The target is a bacterial carrier domain-containing protein.

Target sequence: MNDFERPIIEYISIMAAETGAAPVVRDTPLLEIGLLDSISLVKLVHFLEERFKISIPDTEIRAELFESPAKLASYVSRRAAQPA

Starting minibinder: SSFEEQIAESERRIPELAAQLEEVGAEAKVETAKAEAEAAEEEDPEEGRRRVARVRRRNFERFVLKLHGILDNSLLKKRLKRRIAAGESN

Predicted structure:
């Protein structure tokens, strides 16, 4: 588990616990289990931007990005490697 | 200056924009509940799961489009995200 996956999985698992859902793992299908509705999506994006000091362009907020914690962590890792 | 006017305008619009996003979310919940009821009537559990998954993906994409259409100002976008993350969407 890389340096980006662990914090992302921990945060999403906290979100899941607030709704009574089980903790997530790296391959959990986030869109299919209903964790990422309107408000939770905004909270997750804000967490990523603050925790990893990145800015996610609105045009890059797409469904394929949030399919699993592993895919999200891969995107965040690439974003963090590209200074503004 | 127009800078002070932009700040005052964003403060007036943020509650309205947050309410619009909450309304889209509430509509999405109704559509998901309908899909869950239809899935419960399916004899094939996998077809029921696929029905709900399609609706949830569609609702996610619709919400993102609404968010893009509302946020035409980077300052307003940033303040709206902070307000929602702080749980002040009342």

All structures and binding effects described here are model predictions, and none has been measured in an experiment.

## Mutant 1

Q: What happens with F63I in the binder's helix 2 and S74P in helix 3?

A: Predicted affinity increases, and both edits enter the running best. Binder Phe63 lay against target Ser38, Leu41 and Val42, whereas the smaller Ile63 meets Asp37 and Ser38. Binder His68 also gains a hydrogen bond to the backbone of target Ile61, so the helix may seat better. Position 74 makes no lasting contact either way, and the two effects cannot be separated.

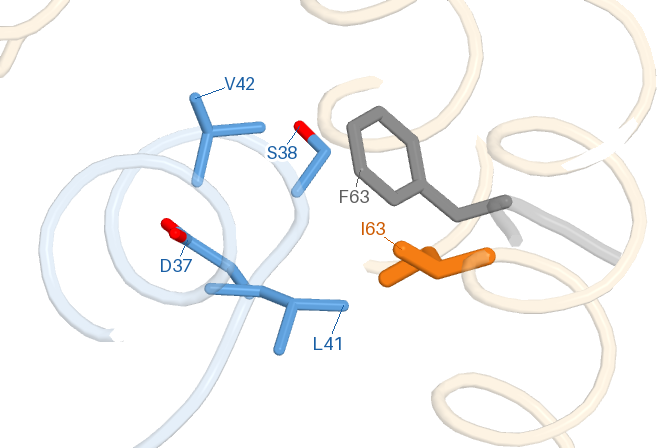
F63I near target Asp37, Ser38, Leu41 and Val42, with the old side chain gray, the new one orange and target residues blue. The close-ups each come from a single predicted structure, whose polar contacts are dashed; the text follows the consensus of the predictions, so the two can differ.

## Mutant 2

Q: How does the binder fare with L21N, R57V and L71H?

A: It is far inferior by the score, and the edits are dropped. The model cannot place this mutant reliably, so only the old contacts offer clues. Binder Leu21 rested on target Ser38, Arg57 formed a salt bridge with target Glu67, and Leu71 touched target Asp58. Losing any of these could contribute.

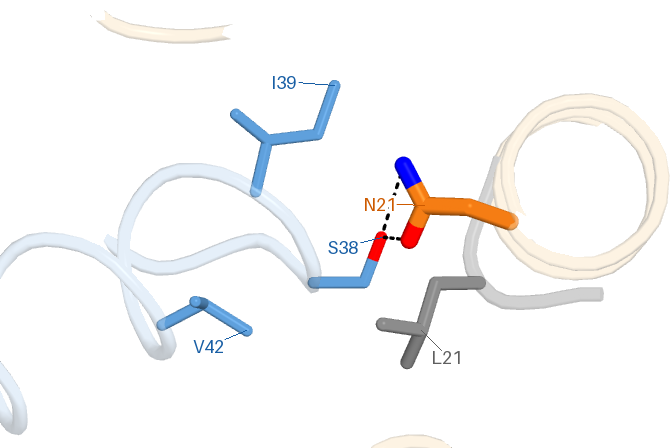
L21N beside target Ser38, Ile39 and Val42.

## Mutant 3

Q: What does G25D do in helix 1?

A: The edit is predicted to strengthen binding and is kept. Binder Gly25 only grazed target Ser38, while Asp25 hydrogen-bonds to both its side chain and its backbone. Binder Leu21 also reaches target Ile39. These gains apparently outweigh the cost of placing a negative charge beside target Asp37.

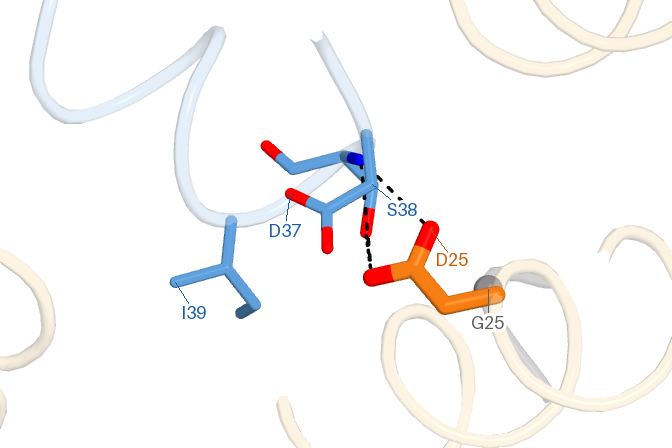
G25D with target Asp37, Ser38 and Ile39.

## Mutant 4

Q: What follows from F60W in helix 2?

A: The predicted effect is negative, so the binder keeps Phe60. Both rings contact target Leu31, Leu36, Leu41, Ala63 and Phe66, so the contacts alone do not explain the loss. This hydrophobic pocket may suit a plain phenyl ring better than a larger indole with a polar NH.

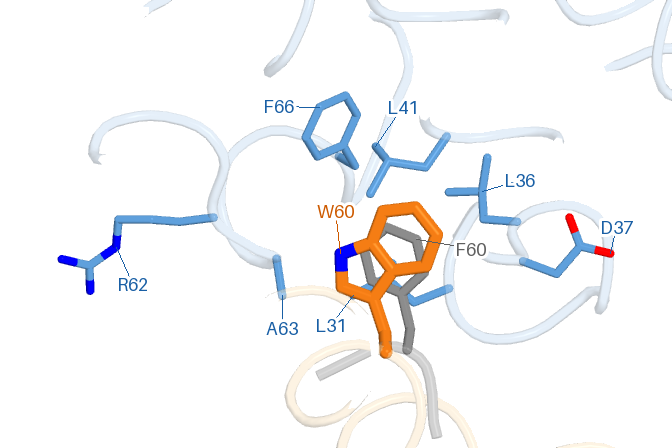
F60W among target Leu31, Leu36, Leu41, Ala63 and Phe66.

## Mutant 5

Q: What does the loop edit L71H do alone?

A: Predicted affinity is essentially unchanged, and the edit is not kept. Either side chain at binder position 71 only brushes target Asp58, though binder Leu21 loses touch with target Ile39. The loss in mutant 2 therefore probably came from L21N, R57V or both.

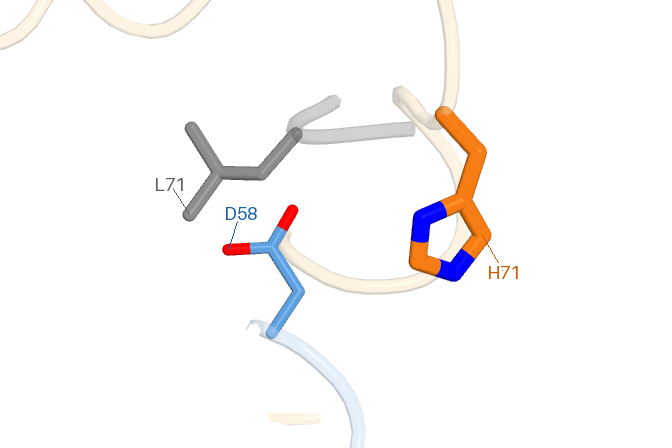
L71H near target Asp58, with the old binder laid onto the new pose.

## Mutant 6

Q: What comes of pairing D25N with F60Y?

A: The pair is computed to be highly unfavorable and is discarded. No trustworthy complex emerges. Binder Asn25 removes a charge beside target Ser38, and Tyr60 adds a hydroxyl to the ring that occupied the target's hydrophobic pocket. Burying that hydroxyl could be costly, but this mutant cannot show which edit is responsible.

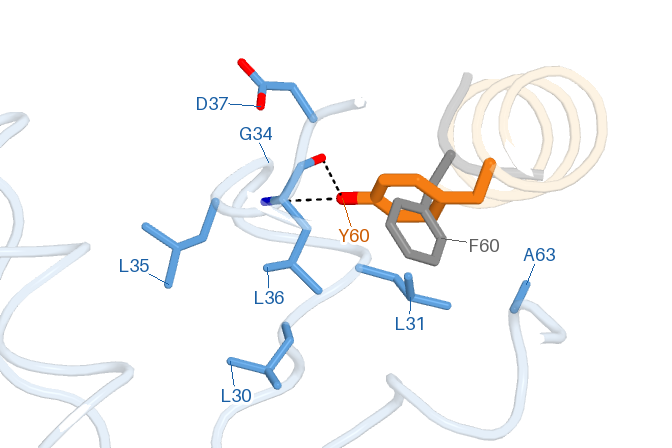
F60Y with target Leu30, Leu31, Leu36, Asp37 and Ala63.

## Mutant 7

Q: How do D25L in helix 1 and E88W in helix 3 affect the design?

A: Predicted affinity decreases sharply, and neither is kept. Binder Leu25 touches target Ser38 and Ile39 but cannot make the side-chain hydrogen bonds of Asp25, and binder Leu21 loses its hold on both residues. Binder Trp88 meets target Ile39, whereas Glu88 met Lys43. A new salt bridge from binder Arg56 to target Asp37 does not compensate. The lost hydrogen bonds are a plausible cause, although Trp88 may share the blame.

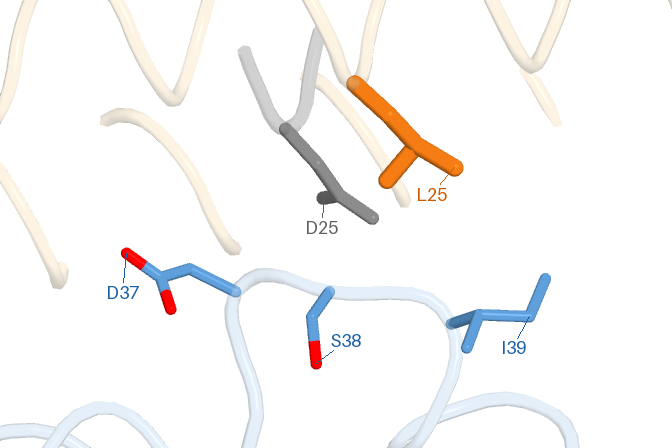
D25L beside target Asp37, Ser38 and Ile39.

## Mutant 8

Q: What is the result of R57S in helix 2 with A85V in helix 3?

A: This mutant is inferior by the score, so the running best stands. Binder Arg57 lay against target Leu31 and paired with Glu67, while the short, neutral Ser57 only skims Leu31 and Glu32. Binder position 85 contacts target His46 with either side chain. The missing salt bridge is the likelier explanation, though it is not tested alone.

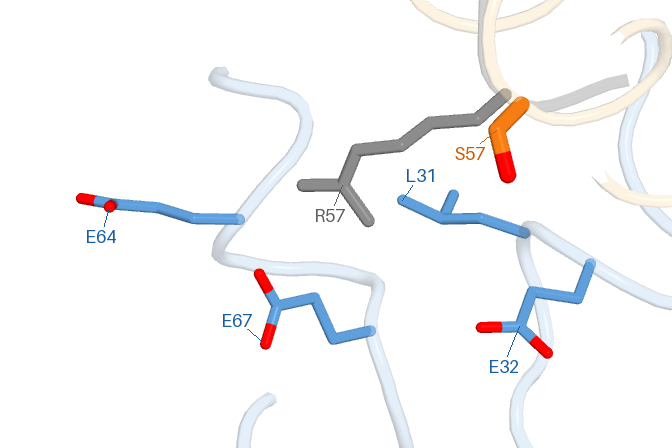
R57S near target Leu31, Glu32, Glu64 and Glu67.

## Mutant 9

Q: What does E88N do near the binder's C-terminus?

A: The predicted effect is neutral, and Glu88 stays. Binder Asn88 gives up the contact with target Lys43, while binder Val64 picks up target Ile61. The Lys43 contact seems dispensable.

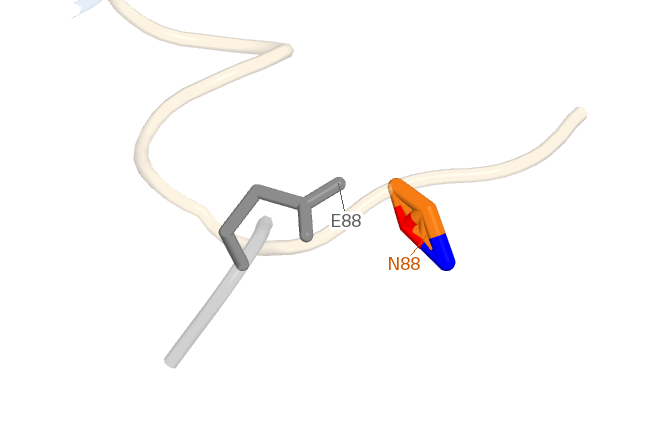
E88N with the old binder laid onto the new pose and no target residue near enough to draw.

## Mutant 10

Q: What happens when helix 2 takes R56A, I63L and L67T?

A: Together they are predicted to weaken binding and are set aside. Binder Ala56 loses the hydrogen bond Arg56 made to the backbone of target Glu32, along with contacts to Ile33 and Gly34. The polar Thr67 of the binder hardly reaches target Leu41, where Leu67 covered Leu41 and Val42. Binder Leu63 adds a contact with target Leu41, but the losses at 56 and 67 may outweigh it.

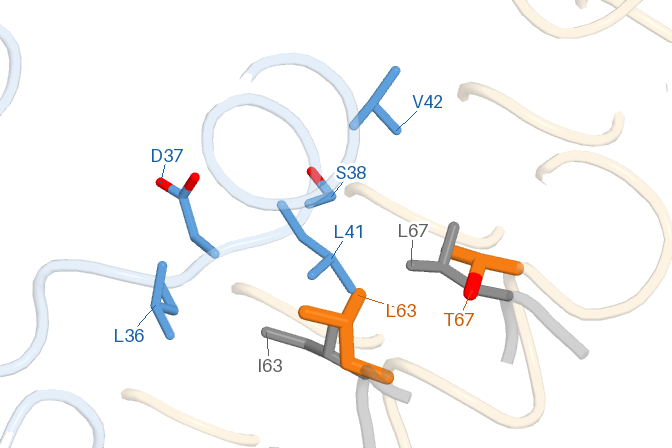
I63L and L67T with target Leu36, Asp37, Ser38, Leu41 and Val42.

## Mutant 11

Q: How does the design respond to D25N, A53G and L67E?

A: The predicted effect is strongly negative, and all three are dropped. The binder's placement becomes too uncertain to read contacts from. Its Glu67 puts a charge where leucine met the nonpolar target Leu41 and Val42. Its Gly53 removes the methyl that touched target Glu32 and may loosen helix 2. Either could be harmful, and the part played by D25N is unknown.

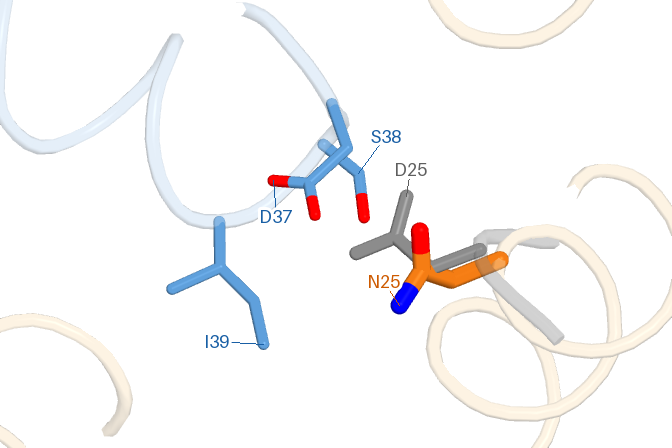
D25N near target Asp37, Ser38 and Ile39.

## Mutant 12

Q: What does F60Y do by itself?

A: Predicted affinity decreases steeply, so Phe60 remains. Binder Tyr60 touches the same five pocket residues of the target, while binder Leu21 and Ala85 lose target Ile39 and His46, respectively. The hydroxyl probably fits poorly in these nonpolar surroundings. This edit alone could account for mutant 6.

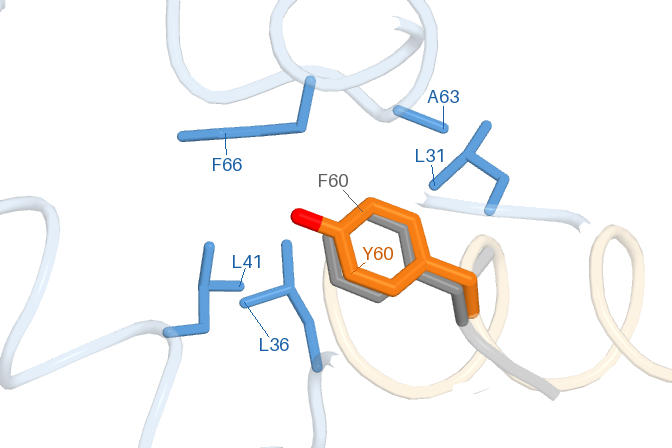
F60Y among target Leu31, Leu36, Leu41, Ala63 and Phe66.

## Mutant 13

Q: What is the effect of A18I in helix 1?

A: It is computed to be favorable and joins the running best. Neither side chain at binder position 18 stays in contact with the target, so the contacts offer no explanation. Isoleucine might improve packing within the binder.

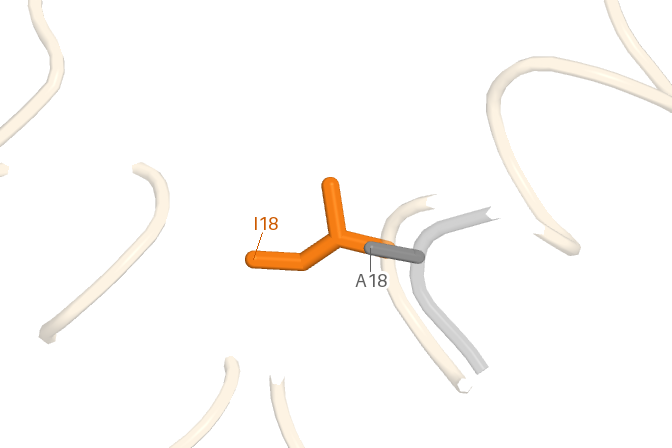
A18I, with no target residue close enough to be shown.

## Mutant 14

Q: How do E22R in helix 1 and L67V and H68N in helix 2 perform together?

A: The mutant is superior by the score, and all three carry forward. Binder Val67 keeps target Leu41 and Val42 and adds Ser38. Binder Asn68 retains the hydrogen bond to the backbone of target Ile61 but loses the one to Asp58. Binder Arg22 only grazes target Ser38, where Glu22 lay on Ile39. Binder Val64 gains target Arg62 and Ala63, suggesting that smaller side chains let helix 2 settle closer, though no single edit can be credited.

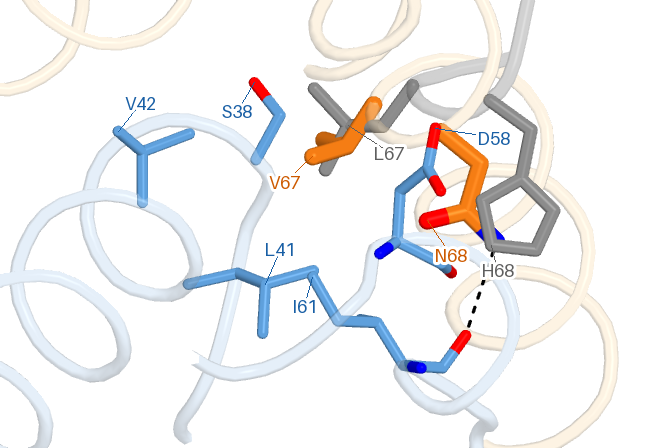
L67V and H68N with target Ser38, Leu41, Val42, Asp58 and Ile61.

## Mutant 15

Q: What do L21Y and L71N do?

A: Predicted affinity holds about level, and the running best is unchanged. Like leucine, binder Tyr21 lies against target Ser38 and Ile39 and keeps the backbone hydrogen bond to Ser38. Binder Asn71 gives up only faint contacts with target Asp58 and Ile61, which probably contributed little.

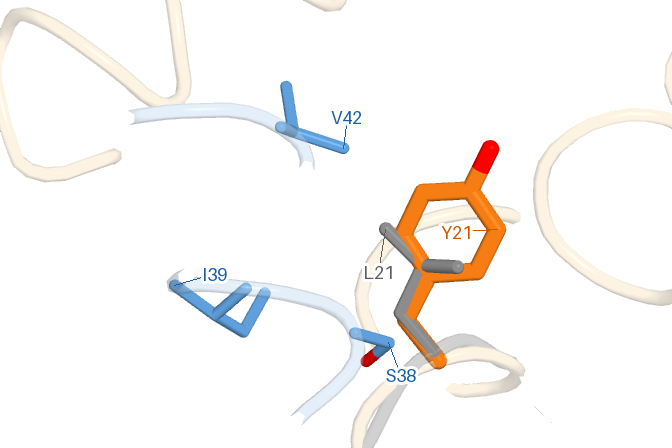
L21Y beside target Ser38, Ile39 and Val42.

## Mutant 16

Q: What follows from R56I in helix 2?

A: The edit is computed to be unfavorable and is not kept. Binder Arg56 hydrogen-bonded to the backbone of target Glu32 and lay along Glu32, Ile33 and Gly34. Ile56 only brushes Leu31, Glu32 and Gly34 on the target. Like alanine in mutant 10, it lacks the reach and the hydrogen-bond donor that this site seems to favor.

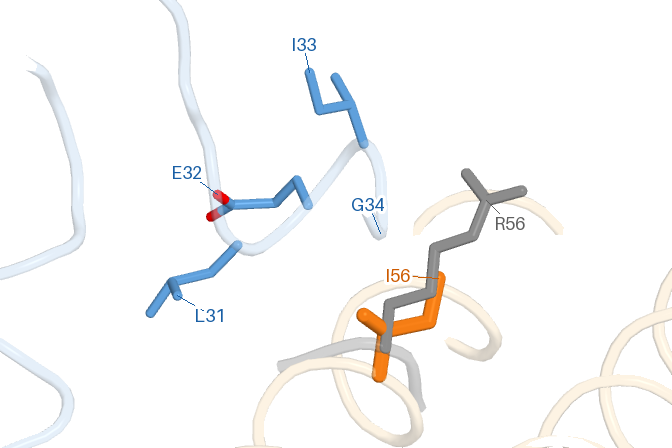
R56I near target Leu31, Glu32, Ile33 and Gly34.

## Mutant 17

Q: How does helix 2 take L65K with N68L?

A: The pair is about equal to the running best by the score and is not adopted. Binder Leu68 trades the hydrogen bond to the backbone of target Ile61 for packing against Asp58 and Ile61, perhaps an even exchange. Binder position 65 has no consistent target contact before or after.

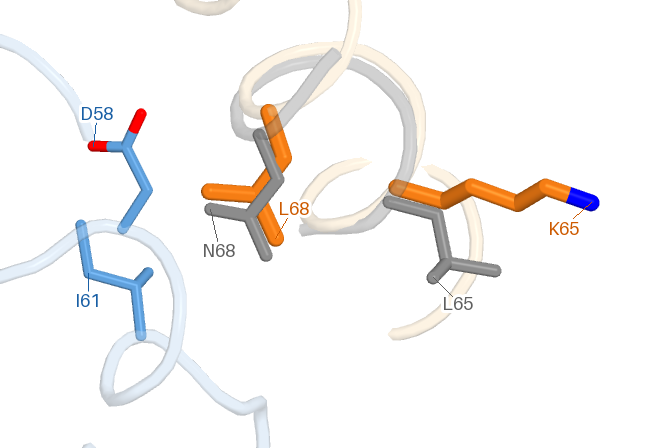
N68L and L65K, with target Asp58 and Ile61.

## Mutant 18

Q: What comes of combining P15G, D25N and L71T?

A: The predicted effect is positive, and the mutant becomes the running best. Binder Asn25 keeps both hydrogen bonds to target Ser38 and adds one to Asp37, where Asp25 had faced a like charge. Binder Gly15 and Thr71 make no lasting target contact. Replacing repulsion with a hydrogen bond is a plausible reason, though D25N is not isolated. Its companion edits now look the likelier causes of the losses in mutants 6 and 11.

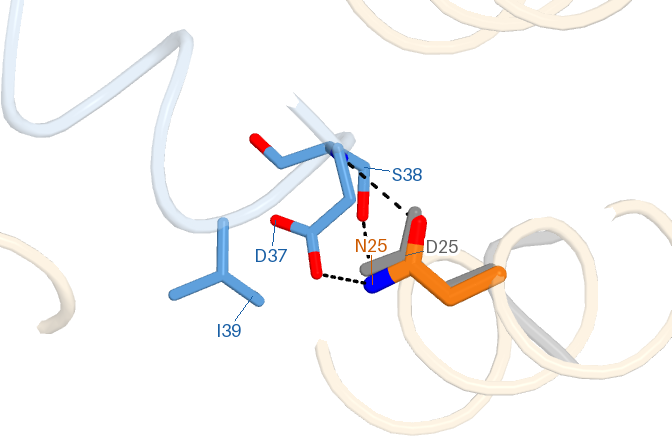
D25N with target Asp37, Ser38 and Ile39.

## Mutant 19

Q: What happens with L21F, V67I and A85L, one in each helix?

A: They are predicted to weaken binding greatly and are dropped. Binder Phe21 loses target Ile39 and the backbone hydrogen bond to Ser38, and binder Asn25 loses its bond to target Asp37. Binder Ile67 keeps the contacts of valine, while Leu85 spreads from target His46 onto Val42 and Lys43. The combined bulk may shift the binder. Since tyrosine was tolerated at 21, ring size alone is an unlikely cause.

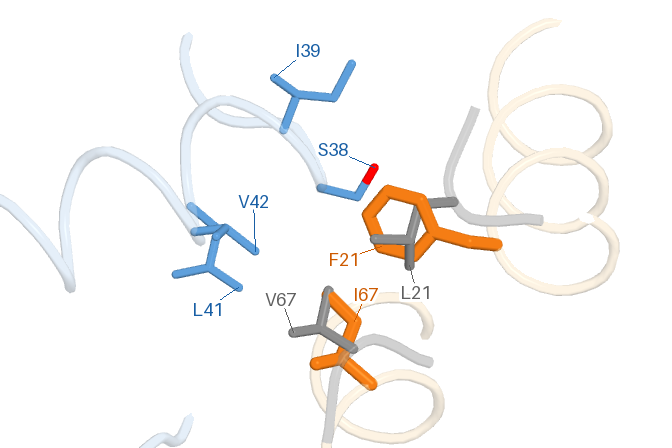
V67I and L21F near target Ser38, Ile39, Leu41 and Val42.

## What the target favors

The best design overall is mutant 18, far superior to the start by the score and with a confidently predicted interface. It carries P15G, A18I, E22R, G25N, F63I, L67V, H68N, L71T and S74P.

Final sequence: SSFEEQIAESERRIGELIAQLREVNAEAKVETAKAEAEAAEEEDPEEGRRRVARVRRRNFERIVLKVNGITDNPLLKKRLKRRIAAGESN

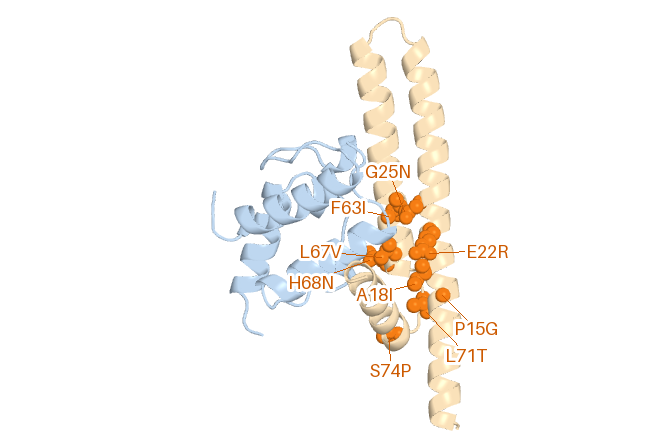
The final complex, with the target pale blue, the binder pale orange and side chains that differ from the start as orange spheres.

The predictions favor phenylalanine at binder position 60, in the pocket of target Leu31, Leu36, Leu41, Ala63 and Phe66. Nearby, they favor compact nonpolar residues at binder positions 63, 64 and 67, covering target Asp37, Ser38, Leu41 and Ile61 to Ala63.

Target Asp37 and Ser38 suit a small hydrogen-bonding side chain at binder position 25, asparagine in the best design, with Leu21 alongside on target Ser38 and Ile39. Arginines are favored at binder positions 56 and 57, the first for the backbone of target Glu32 and the second for the charges of target Glu32 and Glu67. In helix 3, binder Lys77 and Lys81 pair with target Asp58, and Ile84 rests on target Ile39, Val42 and Lys43, though these positions are untested. Binder positions 68, 71 and 88 appear more tolerant.

The predictions argue most clearly against tyrosine or tryptophan at binder position 60 and isoleucine at 56. Less certainly, since these edits came in groups, they disfavor leucine at 25, short neutral residues at 57, polar or charged residues at 67, and enlarging several interface side chains at once.